# A helical minibinder for an Enterobacterales helix-turn-helix regulator

The target is a helix-turn-helix transcriptional regulator from Enterobacterales, or possibly one domain of it.

Target sequence: MKISEKLRAIRKAEGLTQKKFCELSGLALSSLKNYEGGHKEPGLQIVKQVVNTPLFKKYTLWIMTDEIAPESGQISPVVAHSGPEETTSSHSGRKTG

The site takes in the target's helical residues Ile3, Leu44, Gln45, Val47, Lys48, Val51, Asn52, Thr60, Leu61 and Ile63 through Thr65. Loops add Pro42, Gly43, Glu67, Ala69, Glu71, Ser72 and Gln74. An 81-residue minibinder meets this surface with two helices.

Starting binder: SMSPREISLTLLPSLLGLIEEGADEDKRLEEGRNRRAREEGMTQEEVDAEAQADFERLEAKVLRVYRRSQRRLEAAVAAAA

Here is the predicted structure of the unmutated complex.
């Protein structure tokens, strides 16, 4: 999983807009748009900025190693959000196209 | 005895330090890359490719040092048991 994809996963798991994610981490909004759009990959300066953000520090182990330690508060976006519990009971409003 | 996850958490401050050192080197590489791009007329694609290669090298170094520390701690814990 690329770092850009990991950043987007963290942002979505925290329920943040791109603007709010940037406000908290100090990233430039144009930079985050380029990362999430697949136009550029972040380096370790960006990783440092994200993991030094208190709300995102809990993802430090996962970003670098793919490991987690949930009992000690180090998690991944999947653990943080578990995904929606069975939501396929949504009504017939879902359609292709 | 320590589980693998307890070992990883014990080493988290070391991982943060490696990220900090890696970010400082990333900045130096970026500055050199930008200077060479300006002086040599590199395309944006060439700049981006070099930046990606530099990141992969730095990431691998961080992981290699971190994994070495894991193995050392695991061995010390095993020897104390």

All structures and outcomes here come from computation, and none has been measured in the laboratory. Each round makes substitutions in the parent, the best design so far, and is judged against it.

## Around target Leu61 and Met64

Round 1 changes binder Leu15 to His, Val62 to Leu and Gln70 to Phe. Leu15 rests on target Leu61 and Met64, Val62 also meets Met64, and Gln70 only grazes target Glu67. The calculation strongly disfavors the combination, and the starting design remains the parent. No reliable pose emerges, so there are no new contacts to read. A polar histidine may suit the hydrophobic patch poorly, though its effect cannot be separated from the others.

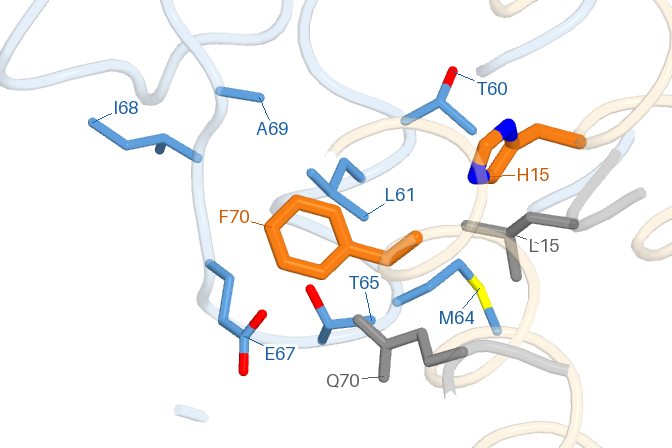
Leu15 to His and Gln70 to Phe near target Leu61, Met64 and Glu67, with old side chains gray, new ones orange and target residues blue. Here and below, any dashes link polar atoms that lie close in one sampled model; the discussion ignores those that don't recur across predictions.

In round 2, binder Ser8 goes to Trp, Leu12 to Ser and Gln70 to Glu. Ser8 touches target Leu61 and hydrogen-bonds to Glu67, near Gln70, while Leu12 lies against target Thr60 and Gln74. This variant is disfavored and dropped. Trp8 reaches target Leu61, Ser72 and Gln74, but Ser12 makes no lasting contact, and binder Leu9 and Leu16 lose their partners. Glu70 also brings a negative charge close to target Glu67. Lost packing and charge repulsion probably outweigh what the tryptophan adds.

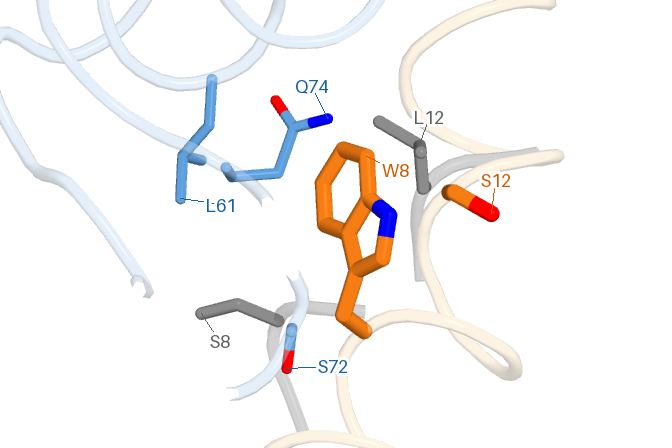
Ser8 to Trp and Leu12 to Ser beside target Leu61, Ser72 and Gln74, with the old binder laid onto the new pose.

Round 3 takes binder Lys27, which leans on target Gln45, to Met, and Val62, on target Met64, to Ser. The pair is disfavored by the calculation, leaving the parent in place. Met27 keeps the Gln45 contact, whereas Ser62 only brushes target Leu44 and Met64. The serine is the likelier cause, since a small polar group leaves these nonpolar side chains poorly covered.

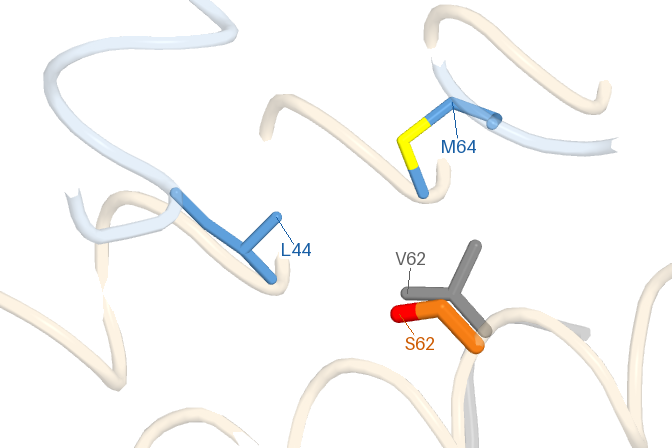
Val62 to Ser opposite target Leu44 and Met64.

## Along the binder's first helix

Round 4 combines binder Ser8 to Lys with Val62 to Leu, replacing residues that meet target Leu61 and Glu67, and Met64, respectively. The calculation is essentially indifferent, so neither is kept. Lys8 trades the serine's contacts for a salt bridge to target Glu71, Leu62 still covers Met64, and binder Ala23 loses touch with target Leu44. Leucine appears tolerable at 62, which points to the other substitutions in round 1.

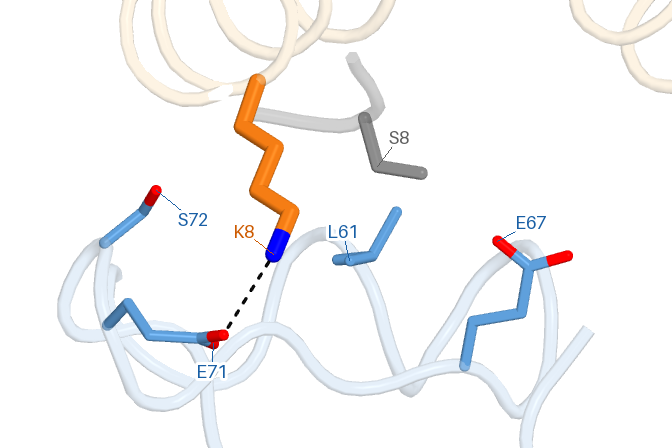
Ser8 to Lys among target Leu61, Glu67, Glu71 and Ser72.

Binder Ser8 to Phe, Leu12 to Ile and Glu20 to Lys make up round 5. At stake are the hydrogen bond from Ser8 to target Glu67, the packing of Leu12 on Thr60 and Gln74, and a salt bridge from Glu20 to target Lys48. The result is about level with the parent, which stays. Phe8 lies on target Leu61 and Ala69, Ile12 retains Gln74, and Lys20 hardly meets Lys48. Binder Leu16 and Leu63 pick up target Val51 and Met64, respectively. Either this packing offsets the lost polar bonds, or those bonds contribute little.

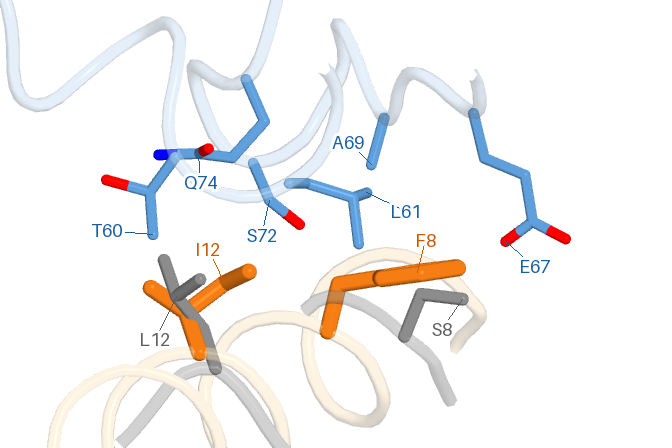
Leu12 to Ile and Ser8 to Phe against target Thr60, Leu61, Ala69 and Gln74.

Round 6 changes binder Leu9, which touches target Ser72, to Gln, and shortens Glu20, the partner of target Lys48, to Asp. Neither favored nor disfavored, the pair is set aside. Gln9 still meets Ser72 and Asp20 still forms the salt bridge, so the draw plausibly reflects how little the contacts change.

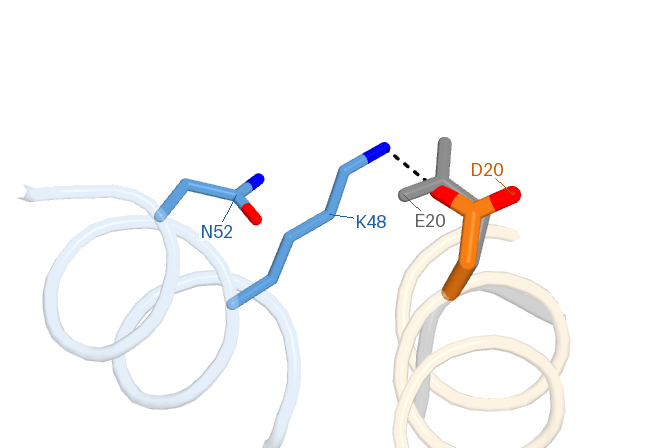
Glu20 to Asp near target Lys48 and Asn52.

Round 7 brings binder Leu12 to Asp, Leu15 to Ile and Asp26 to His. The leucines together cover target Thr60, Gln74, Leu61 and Met64, while Asp26 hydrogen-bonds to the backbone of target Leu44 and Gln45. The calculation disfavors this heavily, and the parent is unchanged. The pose shifts: Asp12 has no stable partner, Ile15 merely skims Thr60, and His26 touches Leu44 without the backbone bonds. Binder Phe55 and Leu58 now reach target Met64, but giving up both hydrophobic packing and a polar anchor probably costs far more.

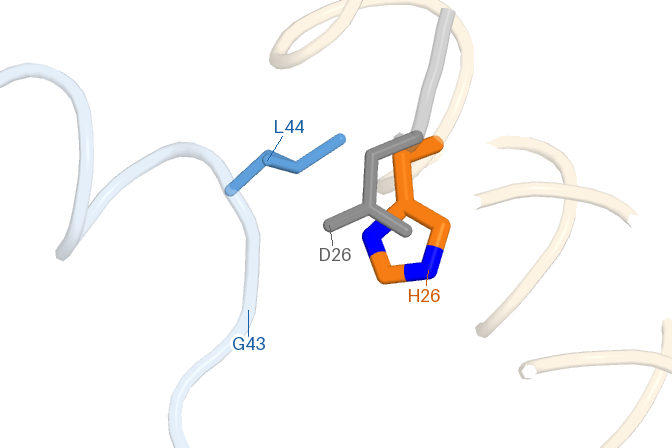
Asp26 to His beside target Gly43 and Leu44, with the old binder laid onto the new pose.

In round 8, binder Glu20 goes to His and Glu30 to Asp. The former pairs with target Lys48, and the latter hydrogen-bonds to target Gln45. The calculation sees little difference, and neither is carried forward. His20 rests against Lys48 and hydrogen-bonds to target Asn52, while the shorter Asp30 scarcely reaches Gln45. These polar contacts seem exchangeable, perhaps because water competes for them.

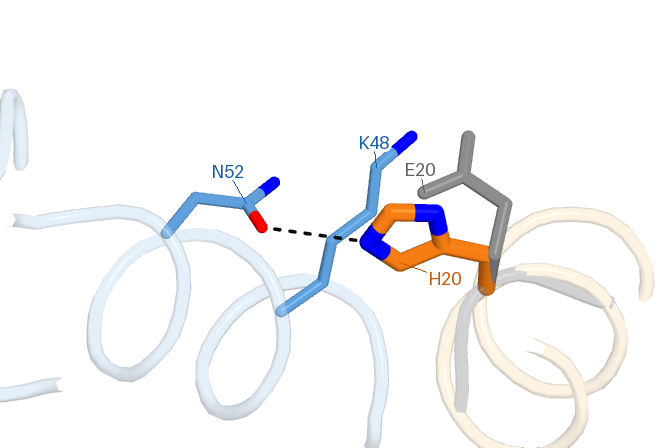
Glu20 to His next to target Lys48 and Asn52.

Round 9 substitutes binder Leu16 to Thr and Ile19 to Asp. Leu16 lies on target Thr60, and Ile19 sits among target Lys48, Val51 and Met64. This pair is sharply disfavored and discarded. The prediction settles on no dependable pose. Burying a carboxylate against valine and methionine would be costly even with a lysine nearby, although the smaller, more polar Thr16 may contribute too.

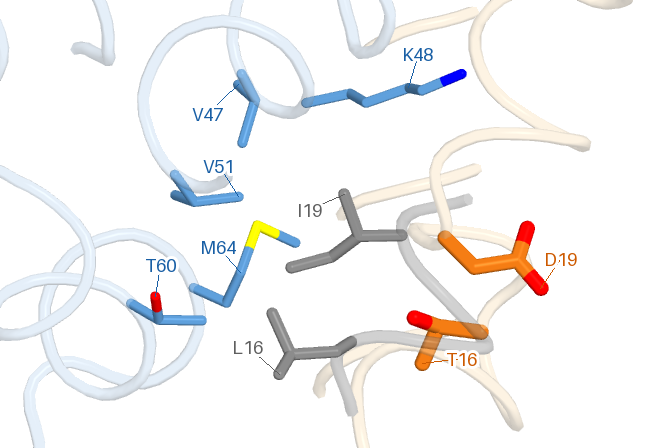
Ile19 to Asp and Leu16 to Thr near target Lys48, Val51, Thr60 and Met64, with the variant laid onto the earlier design's pose.

Round 10 changes binder Leu15 to Phe and Glu20 to Phe, over the target's Leu61 and Met64 patch and its Lys48, respectively. The calculation disfavors the result, so the parent stands. Phe15 spreads across target Thr60, Leu61, Met64 and Thr65, and Phe20 lies on Lys48 and Asn52, but binder Ile19 loses target Val51. Earlier rounds tolerate losing the salt bridge, so ring bulk disturbing the neighboring packing is the more plausible explanation.

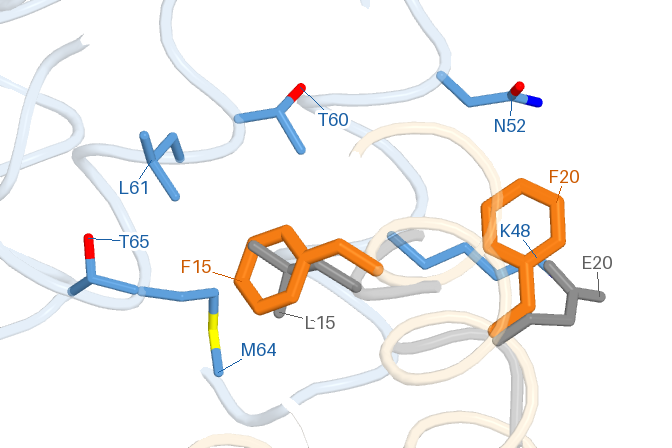
Leu15 to Phe and Glu20 to Phe against target Lys48, Asn52, Leu61 and Met64.

## Around target Leu44 and Gln45

Round 11 makes binder Arg5 to His, Ala23 to Leu and Glu59 to Trp. Arg5 touches target Ala69, Ala23 nestles against target Leu44, Gln45 and Lys48, and Glu59 is in slight contact with target Ile3 and Met64. The set is strongly disfavored and goes no further. His5 moves to target Glu71, and Trp59 covers target Ile3, Leu44, Val47 and Met64. However, Leu23 misses Lys48, binder Ile19 trades Val51 for Leu44, and binder Asp26 loses its bond to the Gln45 backbone. Leucine or tryptophan may be too large here to let the first helix seat as before.

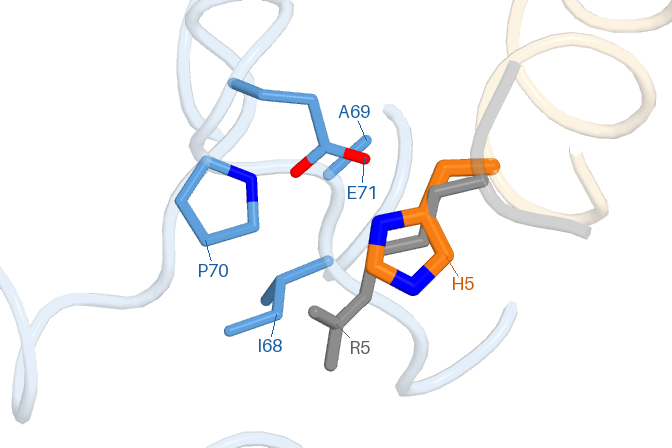
Arg5 to His by target Ile68, Ala69, Pro70 and Glu71.

Round 12 changes binder Asp26 to Phe, Lys27 to Asn and Leu63 to Tyr. Asp26 bonds to the backbone of target Leu44 and Gln45, Lys27 leans on Gln45, and Leu63 meets target Thr65. Here the calculation disfavors the variant by a wide margin, and the parent holds. Tyr63 keeps Thr65, and Phe26 lies on target Gly43 and Leu44, but its ring cannot replace the hydrogen bonds. Asn27 nearly loses Gln45, and binder Glu30 no longer bonds to it. As in round 7, losing the backbone anchor is a likely cause.

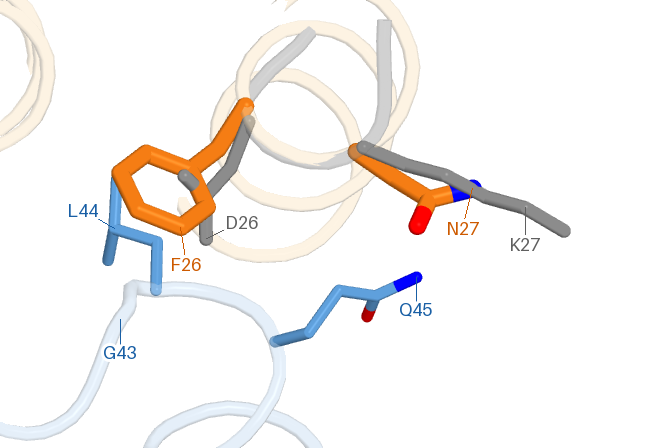
Asp26 to Phe and Lys27 to Asn at target Gly43, Leu44 and Gln45.

Round 13 pairs binder Asp26 to Glu with Glu59 to Phe. Asp26 holds the backbone of target Leu44 and Gln45, while Glu59 only skirts target Ile3 and Met64. This pair is favored by the calculation and becomes the parent. Glu26 preserves the backbone bonds and adds packing on Gly43 and Leu44, and Phe59 settles on Ile3 and Met64. Binder Phe55 gives up Ile3, but binder Leu16 gains target Val51, Leu63 gains Met64, and Asp24 forms a salt bridge with Lys48. A carboxylate probably suits the free backbone NH groups at the start of a target helix, and phenylalanine may fit where tryptophan crowds. The credit cannot be divided between them.

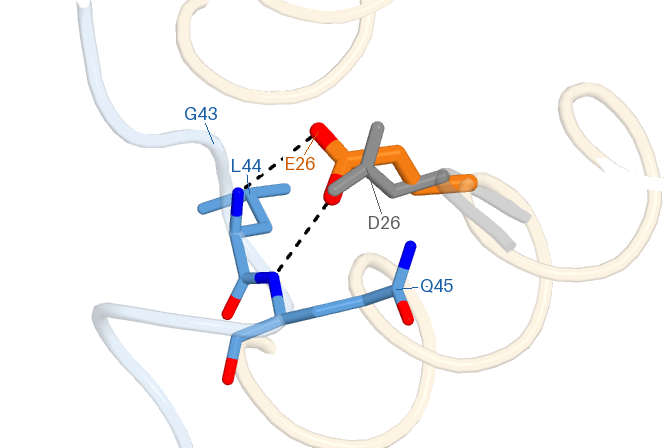
Asp26 to Glu at target Gly43, Leu44 and Gln45.

On the new parent, round 14 tries binder Gly22 to Leu and Gln52 to His. The old residues have only glancing contact with target Leu44 and Glu41, respectively. The calculation shows no real preference, and neither is retained. Leu22 still only grazes Leu44 and His52 finds no lasting partner, suggesting that both sit at the margin of the site.

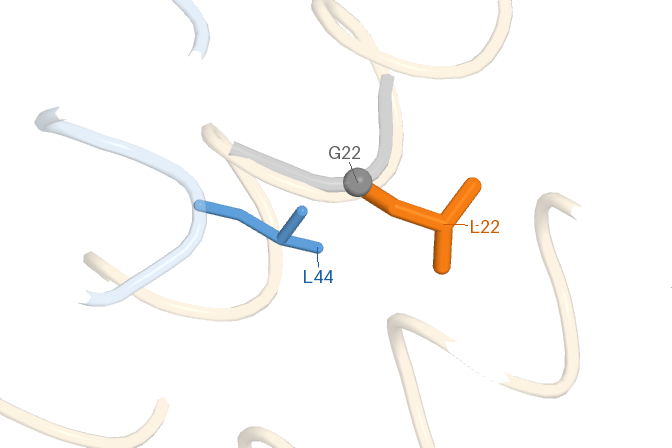
Gly22 to Leu near target Leu44.

Round 15 takes binder Gly22, at the fringe of target Leu44, to Asn, and Glu30, bonded to target Gln45, to Asp. The variant roughly ties with the parent, which is kept. Asn22 remains marginal, while Asp30 this time holds the hydrogen bond and binder Glu26 adds one to Gln45. Together with round 8, this suggests that acid length at 30 matters little.

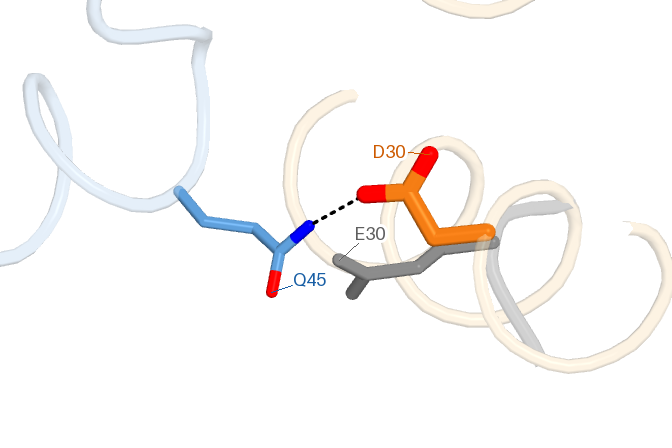
Glu30 to Asp beside target Gln45.

Round 16 substitutes binder Pro13 to Gly, Glu21 to Gln and Val62 to Ile. Pro13 and Glu21 have no consistent target contact, and Val62 rests on target Met64. The calculation favors this set, and all three are carried forward. Ile62 spans target Leu44 and Met64, binder Leu58 packs against Leu44, and binder Ser8 reaches Glu71, although binder Tyr66 leaves Thr65. Isoleucine's added carbon may fill space that valine leaves open and leucine's shape does not reach. Gly13 and Gln21 stay clear of the target, so contacts cannot explain any part they play, but removing a helical proline could matter.

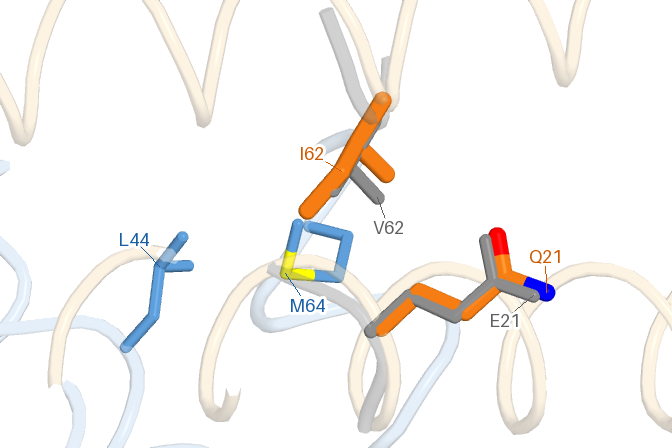
Val62 to Ile and Glu21 to Gln, shown with target Leu44 and Met64.

## What the target wants from a binder

The best design overall comes from round 16 and carries Pro13 to Gly, Glu21 to Gln, Asp26 to Glu, Glu59 to Phe and Val62 to Ile. It is strongly favored over the start, and its interface is predicted with confidence.

Final binder: SMSPREISLTLLGSLLGLIEQGADEEKRLEEGRNRRAREEGMTQEEVDAEAQADFERLFAKILRVYRRSQRRLEAAVAAAA

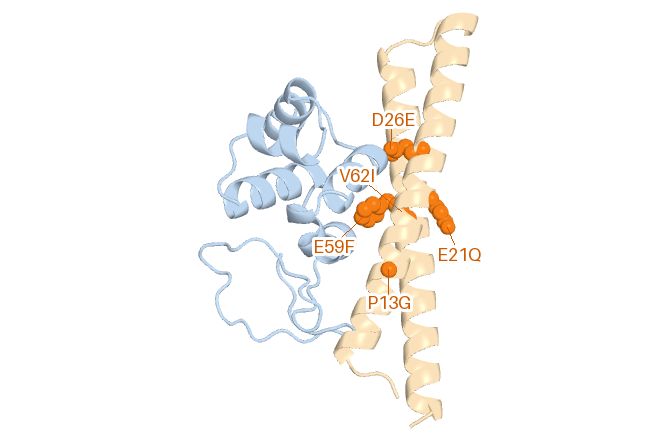
The whole final complex, with the target pale blue, the binder pale orange and side chains that differ from the start as orange spheres.

The predictions favor a closely fitted hydrophobic core over target Leu44, Val51, Thr60, Leu61 and Met64. Binder Leu12, Leu15, Leu16 and Ile19 supply it from the first helix, and Phe55, Leu58, Phe59, Ile62 and Leu63 from the second. They also favor an acid at binder 26, with glutamate in the best design, to hold the backbone of target Leu44 and Gln45, and a small residue at nearby binder 23. Binder positions 8, 9, 20, 22 and 30 accept several side chains with little computed change, and the salt bridge from Glu20 to target Lys48 appears replaceable.

Because substitutions come in groups, the cautions are inferences. The predictions argue against polar or charged residues at binder 12, 15, 16, 19 and 62, rings at 26, and an acid at 70 facing target Glu67. Extra bulk at 15 or 23 and tryptophan at 59 are also suspect. Added packing is favored when the core stays seated and the backbone hydrogen bonds survive.